# Mutating a minibinder against an AsnC-family regulator

A site that combines exposed hydrophobic side chains, an open strand edge and charged residues poses a mixed chemical problem: a binder has to cover nonpolar surface without leaving nearby polar groups unpaired. Here that site belongs to an AsnC-family transcriptional regulator from Sphingomonadaceae, and the binder is a 70-residue helical miniprotein.

Target sequence (possibly one domain of the protein): MTEDRILDRHDWRILDAVQADGKISLADLSEKVGLSRTPCQIRLRRLEDEGFITGYHARLNMRMIRKNYVVFIQVKLEGTSRRHLEQFNRAVRKMDAIQSCHMMAGGYDYLLKVRCRNMEEYRVILTDSINNLPGVYQTTTFPVMEEVKRSPGVDLSARI

Starting binder: SMSVDEINEEQGNMIFEGMEEHEIGLTDEQIVFFFELAERMAEEGTAQGKSAEQIKREFKEEADRIFAAL

Predicted starting complex, target first:
């Protein structure tokens, strides 16, 4: 009764369809979900208002906009107390140059992702932004040789 | 002819290429080292009358030797 009380099968079908095509028309969505337009629109608005759908975003061709150099950066901090981690997290959230940041289990503390145009742009990001993050002891840069797959969605097939 | 700044930009791209070719990550200290080496070789080579092509070739050879030792 837990998850069925919150989201039903129609809600899951809406999430699945919208995840695949954020510009899907209400007509196509309602047909795909098996609802008339009014109840479908009400459910979609509720999913947006309640935060199950957090936004809609274009996917950009990174090669065509010359942001196709991708690097991952392993970060080691000088200390890993709760306060050290919170300070680092707050600073990273403010840096537009950093595309993603994950706190890691293992031999380093964080994994960052940066997109840039070339090594010169990366040098500036490294020296002026990443190395100024609080508590950084060492960074190690790994260029991405090929971006084999990018998938922002999740598999919802078990729910629909 | 190419300026020192233009030679430095191409040498910077060679650093990325070397990391890809040798499948190796670099620390921030190592990245700084390679950029400083590139800048010095471009300045010294230009002062010695070397062509841009010779400067770039010599940098690539030196960088590859260093990468192989890492």
């Amino acid at each position: 009764m837990t998850e069925d009380r919150i989201l039903d099968r129609h809600d899951w079908r809406i999430l699945d369809a919208v995840q695949a095509d954020g510009k899907i028309s209400l007509a196509d969505l309602s047909e795909k979900v098996g609802l008339s337009r009014t109840p479908c629109q009400i459910r979609l608005r509720r999913l947006e208002d309640e935060g199950f759908i957090t936004g809609y975003h274009a996917r950009l061709n990174m090669r065509m906009i010359r942001k196709n150099y991708v690097v991952f950066i392993q970060v080691k901090l000088e200390g890993t107390s709760r306060r050290h981690l919170e300070q680092f997290n707050r600073a990273v959230r403010k840096m537009d140059a950093i595309q993603s940041c994950h706190m890691m289990a293992g031999g380093y503390d964080y994994l960052l992702k940066v997109r840039c145009r070339n090594m010169e742009e990366y040098r500036v990001i490294l020296t002026d932004s990443i190395n100024n993050l609080p508590g950084v002891y060492q960074t190690t840069t790994f260029p991405v040789m090929e971006e084999v797959k990018r998938s922002p969605g999740v598999d919802l097939s078990a729910r629909i | 002819s190419m300026s020192v700044d233009e030679i430095n930009e191409e040498q910077g791209n060679m650093i990325f290429e070397g990391m890809e070719e040798h499948e190796i990550g670099l620390t921030d200290e190592q990245i700084v080292f390679f950029f400083e080496l590139a800048e010095r070789m471009a300045e010294e080579g230009t002062a010695q009358g070397k062509s841009a092509e010779q400067i770039k070739r010599e940098f690539k050879e030196e960088a590859d030797r260093i990468f192989a030792a890492l």

At the start, binder helix 1 lies across target Y69, V71, M119, P143 and M145. The following loop runs along the target strand around T139 and T141, and binder helix 2 meets the target helix carrying R123 and L126.

All structures and binding outcomes described here are computed, and none has been measured. In each step, a script mutates the parent, meaning the best design so far, and the variant is compared with that parent.

## F16W and I31L

Binder F16, in helix 1, rests against target Y69, V71 and M119, while I31, in helix 2, contacts target M119, L126 and T141. With F16W and I31L together, the modelled interface improves, and both are carried forward.

W16 keeps the old partners and also reaches target P143. L31 retains target L126 and T141 but leaves M119, and binder M19 and D28 lose their packing against target T141 and L126, respectively. The larger indole plausibly covers the hydrophobic patch more fully, although neither mutation is tested alone.

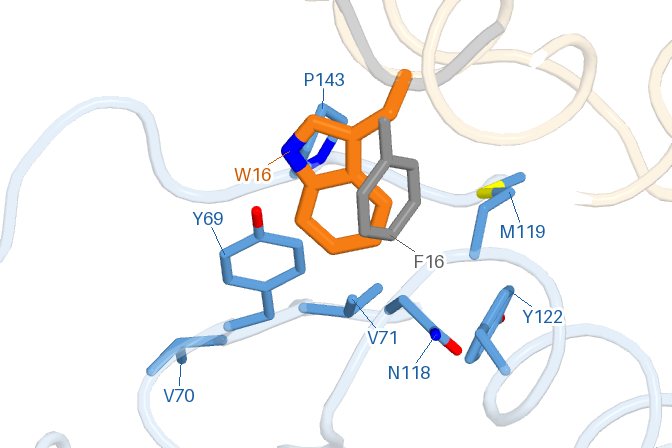
F16W near target Y69, V71, M119 and P143, with the old side chain in gray, the new one in orange and target residues in blue. Here and below, any dashes link polar atoms that lie close in one sampled model; the text goes by what most predictions agree on, which may be fewer bonds.

## W16F and T27S

W16F shrinks the ring lying on target Y69, V71, M119 and P143, and T27S removes a methyl group from a loop residue touching target Q138. The variant is a far poorer predicted binder.

The model cannot place it reliably. Reduced packing may be responsible, but the starting design docks with F16, so the smaller ring is not a complete explanation.

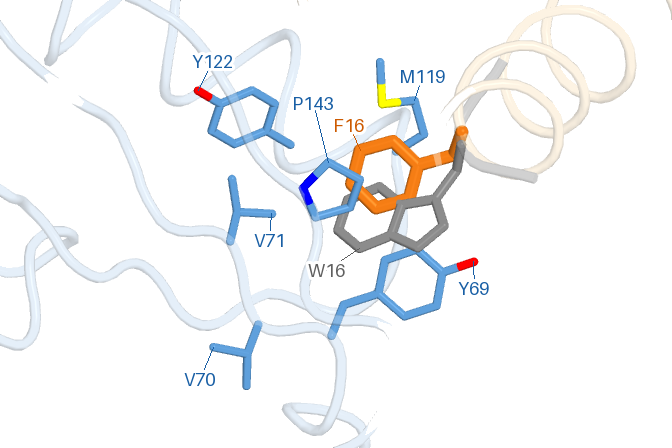
W16F beside target Y69, V71, M119 and P143.

## L31W

Binder L31, which sits against target L126 and T141, becomes tryptophan. By the model, binding is now much less likely.

No dependable bound arrangement emerges. The space between binder helix 2 and the target is probably too tight for an indole.

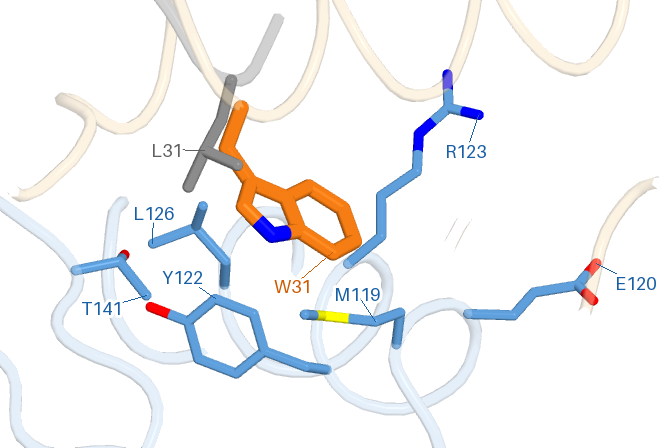
L31W among target M119, Y122, L126 and T141.

## I24L

In the binder loop, I24 only grazes target P143, and I24L moves its branch point without changing its size. The modelled interface deteriorates.

L24 makes faint contact with target T141 and P143, which does not explain the loss. Isoleucine's branching near the backbone may help shape the loop.

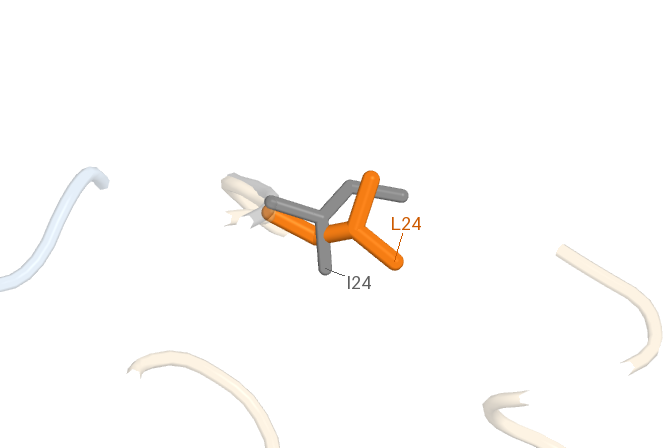
I24L, with no target residue near enough to be drawn.

## W16M and D28L

W16M puts a flexible chain where the indole covers target Y69, V71, M119 and P143. D28L changes a helix 2 residue whose backbone hydrogen-bonds to that of target T139. The result is a much poorer predicted binder.

Its position on the target is uncertain. Methionine offers no flat aromatic face, and leucine cannot make aspartate's side-chain hydrogen bonds, so either mutation could be at fault.

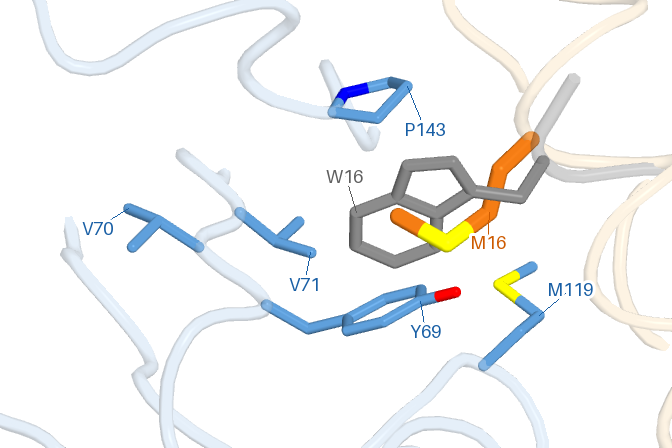
W16M next to target Y69, V71, M119 and P143.

## F35L

Leucine replaces binder F35, the helix 2 ring that leans on target M119 and R123. This variant is less likely to bind, by the model.

L35 still meets target R123 but no longer M119. Also lost are the hydrogen bond from binder E9 to target N118, the contact of binder L31 with target T141, and the salt bridge from binder E39 to target R123. The ring's longer reach may keep the surrounding interface seated.

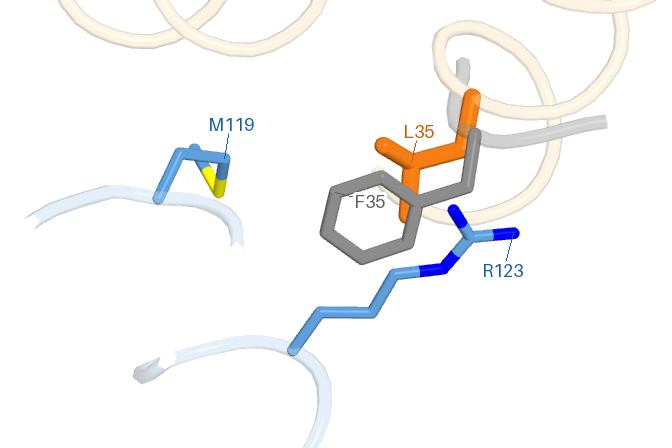
F35L with target M119 and R123.

## G12L and G25H

Two binder glycines gain side chains: G12L in helix 1, at the fringe of target M119, and G25H in the loop, which skims target T140, T141 and F142. Predicted binding becomes far poorer.

The model settles on no trustworthy complex. The loop may need glycine's backbone freedom, or leucine may fit badly at position 12; this pair cannot distinguish the two.

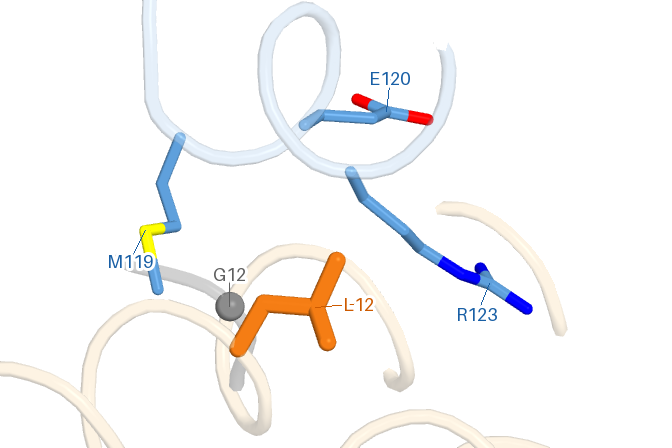
G12L facing target M119, E120 and R123.

## G12Y

Binder G12, with its marginal contact to target M119, now becomes tyrosine. The variant is a better predicted binder and takes over as the parent.

Y12 lies against target M119, E120 and R123, although binder E9 loses its hydrogen bond to target N118. Tyrosine likely suits this mixed surface because its ring can cover methionine and the carbon stems of charged side chains, while its hydroxyl tolerates their polar ends.

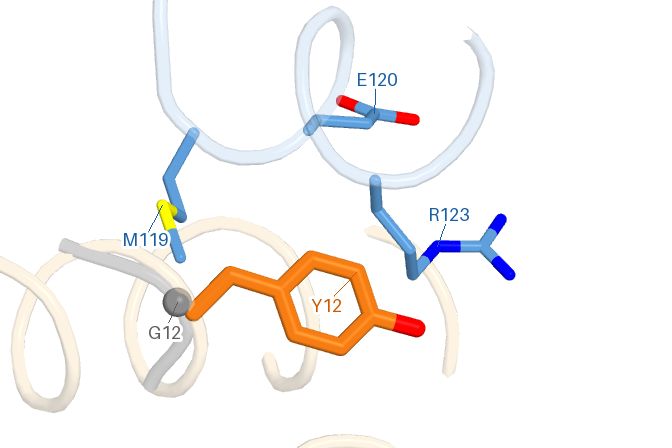
G12Y alongside target M119, E120 and R123.

## Y12D and W16V

Y12D replaces the ring on target M119, E120 and R123, and W16V replaces the one on target Y69, V71, M119 and P143. The modelled interface deteriorates sharply.

D12 touches target M119 and forms a salt bridge with R123, while V16 keeps only target M119 and P143. Binder E20 takes over from E23 against target M145. The new charge pair apparently cannot repay the loss of so much aromatic surface.

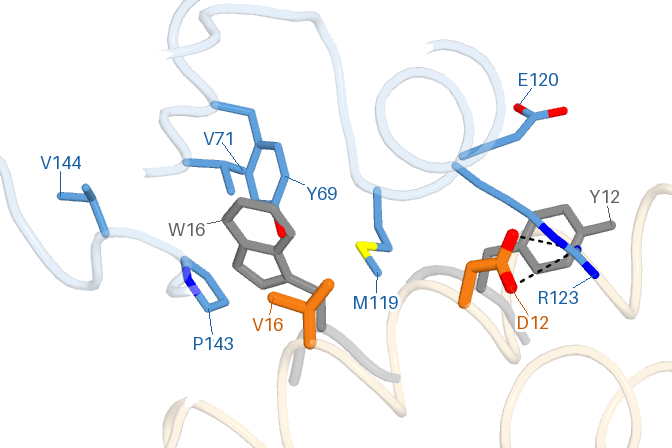
Y12D and W16V amid target Y69, V71, M119, R123 and P143.

## W16I and F35W

W16I reduces the side chain over target Y69, V71, M119 and P143, while F35W enlarges the one beside target M119 and R123. The model makes this combination far less likely to bind.

I16 holds only target Y69 and M119. W35 adds target L126, but binder L31 loses that same partner, and binder D28 loses a hydrogen bond to the target T139 backbone. The pattern suggests underfilling at one position and crowding at the other, in unknown shares.

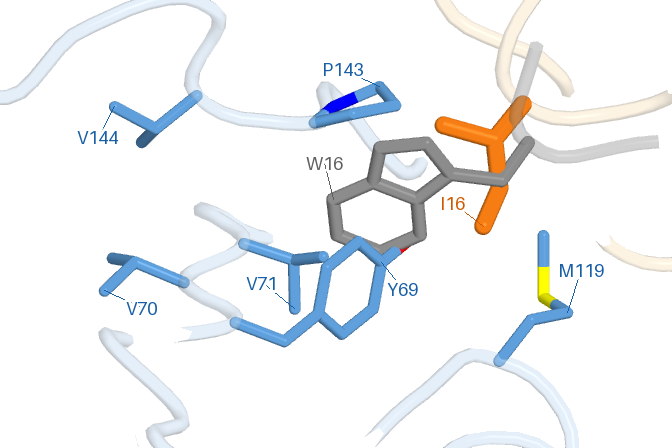
W16I near target Y69, V71, M119 and P143.

## E9A

Binder E9, in helix 1, carries a negative charge close to that of target E120, and E9A removes it. Predicted binding is essentially unchanged, and the parent keeps E9.

A9 only brushes target E120. The repulsion is perhaps screened by solvent, leaving little to gain from its removal.

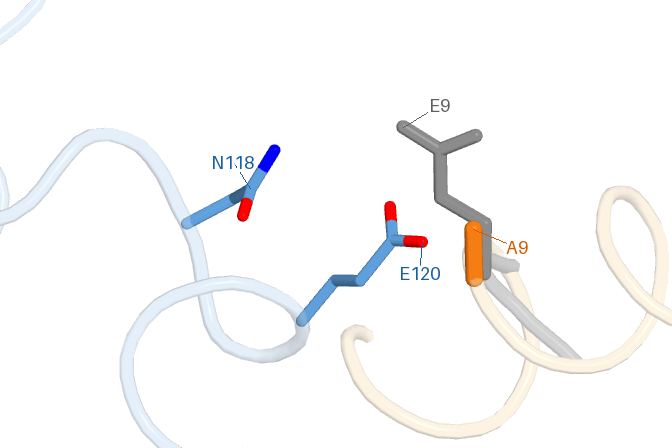
E9A by target N118 and E120.

## I24W

Tryptophan replaces binder I24, the loop residue in glancing contact with target P143. A far poorer predicted binder results.

Despite its size, W24 only skims target T141, F142 and P143, and binder D28 loses a hydrogen bond to the target T139 backbone. Together with I24L, this suggests that position 24 matters through loop geometry more than direct contact.

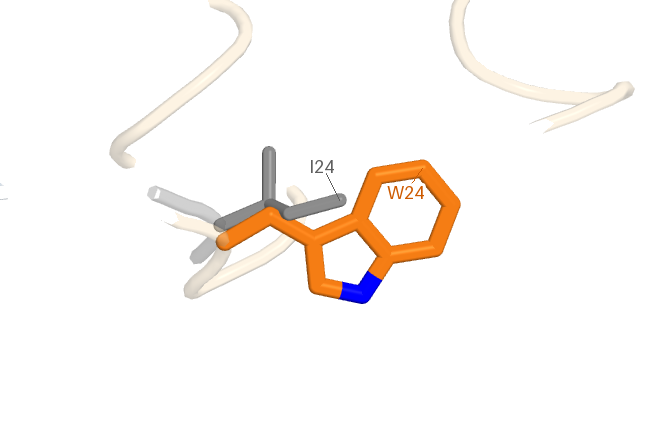
I24W, with no target residue within drawing distance.

## Y12Q

Y12Q exchanges the ring spanning target M119, E120 and R123 for a flexible amide. The modelled interface deteriorates greatly.

Q12 retains only target M119, and the salt bridge between binder E39 and target R123 disappears. This single mutation supports the idea that tyrosine supplies useful packing and may also hold the arginine in place.

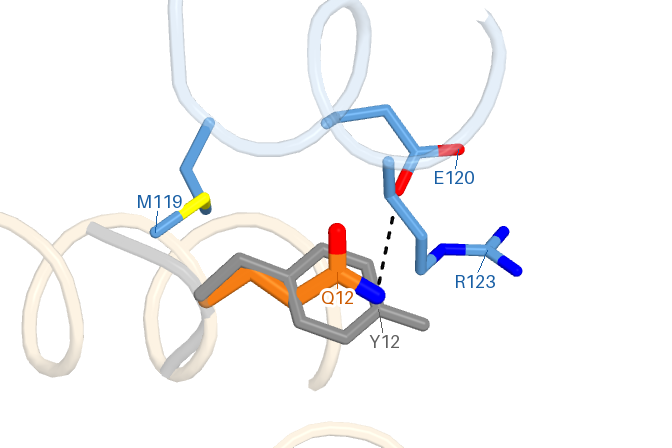
Y12Q opposite target M119, E120 and R123.

## L26Y and T27E

Binder L26 hydrogen-bonds to target T141, backbone to backbone, and its neighbor T27 touches target Q138. With L26Y and T27E, the design is much less likely to bind, by the model.

No reliable placement is found, so new contacts cannot be assigned. Added bulk or charge may disturb the loop's alignment with the strand.

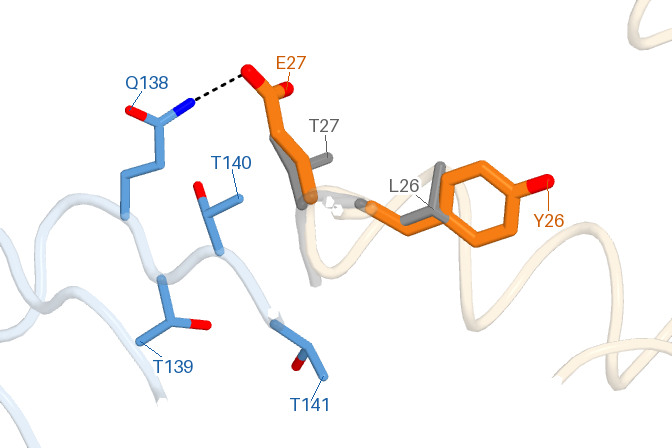
L26Y and T27E along target Q138, T139, T140 and T141.

## W16F and E20P

W16F trims the ring on target Y69, V71, M119 and P143. E20P changes a helix 1 residue that lightly contacts target V144 and M145. Predicted binding falls steeply.

The bound position is again unresolved. Proline lacks a backbone amide hydrogen and may disrupt the helix, compounding any packing lost at position 16.

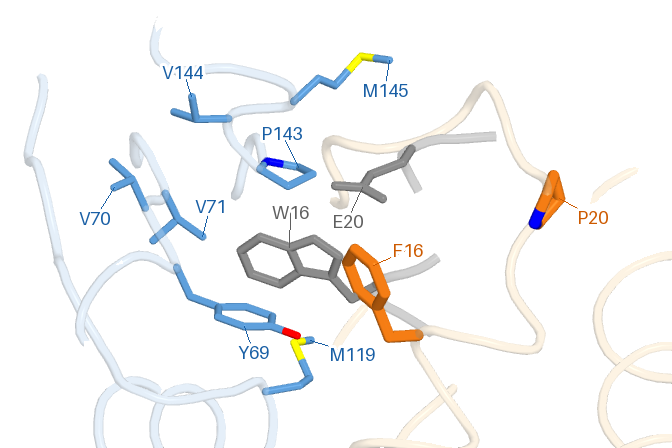
W16F and E20P, laid onto the parent's pose, near target Y69, V71, M119, P143 and M145.

## E20V and V32L

E20V removes a charge at the edge of target V144 and M145, and V32L lengthens a helix 2 residue that scarcely reaches target N131. The modelled interface improves, and both mutations enter the parent.

V20 nestles against target P143 and M145, whereas L32 only grazes target T127 and N131. A compact nonpolar group meeting proline and methionine is a plausible source of the gain, but the two contributions are not separated.

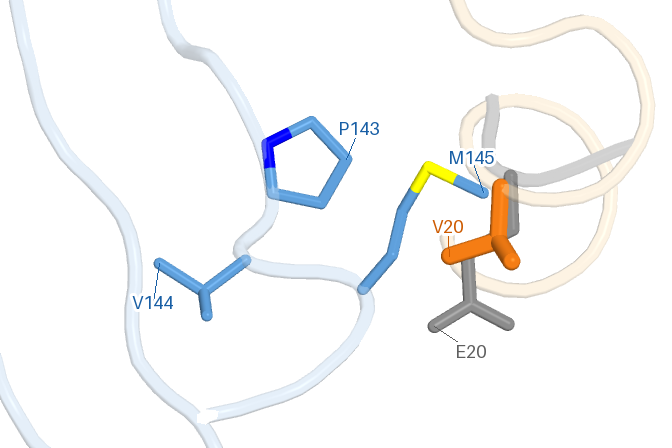
E20V beside target P143, V144 and M145.

## E23S and L26E

In the loop, E23S shortens a side chain resting on target M145, and L26E adds charge to the residue paired with the target T141 backbone. This design is a much poorer predicted binder.

S23 hardly reaches target M145, while E26 keeps the backbone bond. Elsewhere, binder Y12 loses a hydrogen bond to target R123, binder M19 leaves target M119, and binder D28 loses a hydrogen bond to the target T139 backbone. Such scattered losses suggest a shift in seating, perhaps because leucine helps anchor the loop.

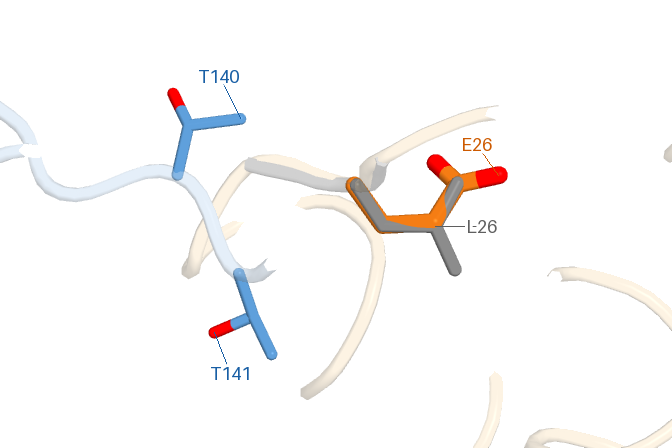
L26E next to target T140 and T141.

## D5E and E23K

D5E lengthens a helix 1 residue with no consistent target partner, and E23K reverses the charge of the side chain on target M145. The variant is about as likely to bind as the parent, by the model, and neither mutation is kept.

E5 approaches the like charge of target E120, and K23 still rests on target M145. Position 23 may make that contact through its carbon chain, whichever charge it carries.

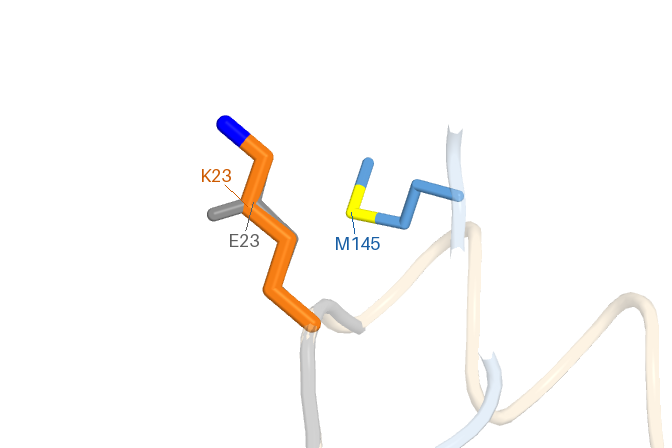
E23K with target M145.

## The design with G12Y, F16W, E20V, I31L and V32L

The best design overall comes from the E20V and V32L step. It is a far better predicted binder than the start, and its interface is modelled with confidence.

Final binder: SMSVDEINEEQYNMIWEGMVEHEIGLTDEQLLFFFELAERMAEEGTAQGKSAEQIKREFKEEADRIFAAL

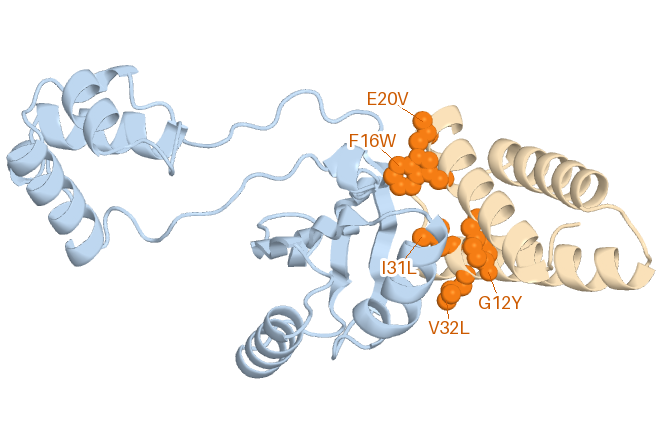
The whole final complex, with the target in pale blue, the binder in pale orange and side chains that differ from the start as orange spheres.

## What this target wants from a binder

The predictions favor aromatic side chains around target M119. Binder W16 extends over target Y69, V70, V71 and P143. Binder Y12 and F35 both contact target M119 and R123, and that arginine also takes a hydrogen bond from Y12 and a salt bridge from binder E39. Binder N13 adds a hydrogen bond to the target M119 backbone.

Around these, the model favors moderate nonpolar side chains: binder M19 and V20 near target P143, and binder L31 against target L126 and T141. A long chain of either charge appears acceptable at binder position 23. Binder L26 and D28 pair with the backbones of target T141 and T139, and the predictions favor leaving the stretch from I24 to D28 intact, though most of it is tested only in double mutants.

The clearest things to avoid are losing the ring at binder position 12 or 35, placing tryptophan at 31, and replacing I24. Every variant that gives up W16 is also a far poorer predicted binder, always alongside a second mutation. Removing the like charge near target E120 brings no predicted benefit.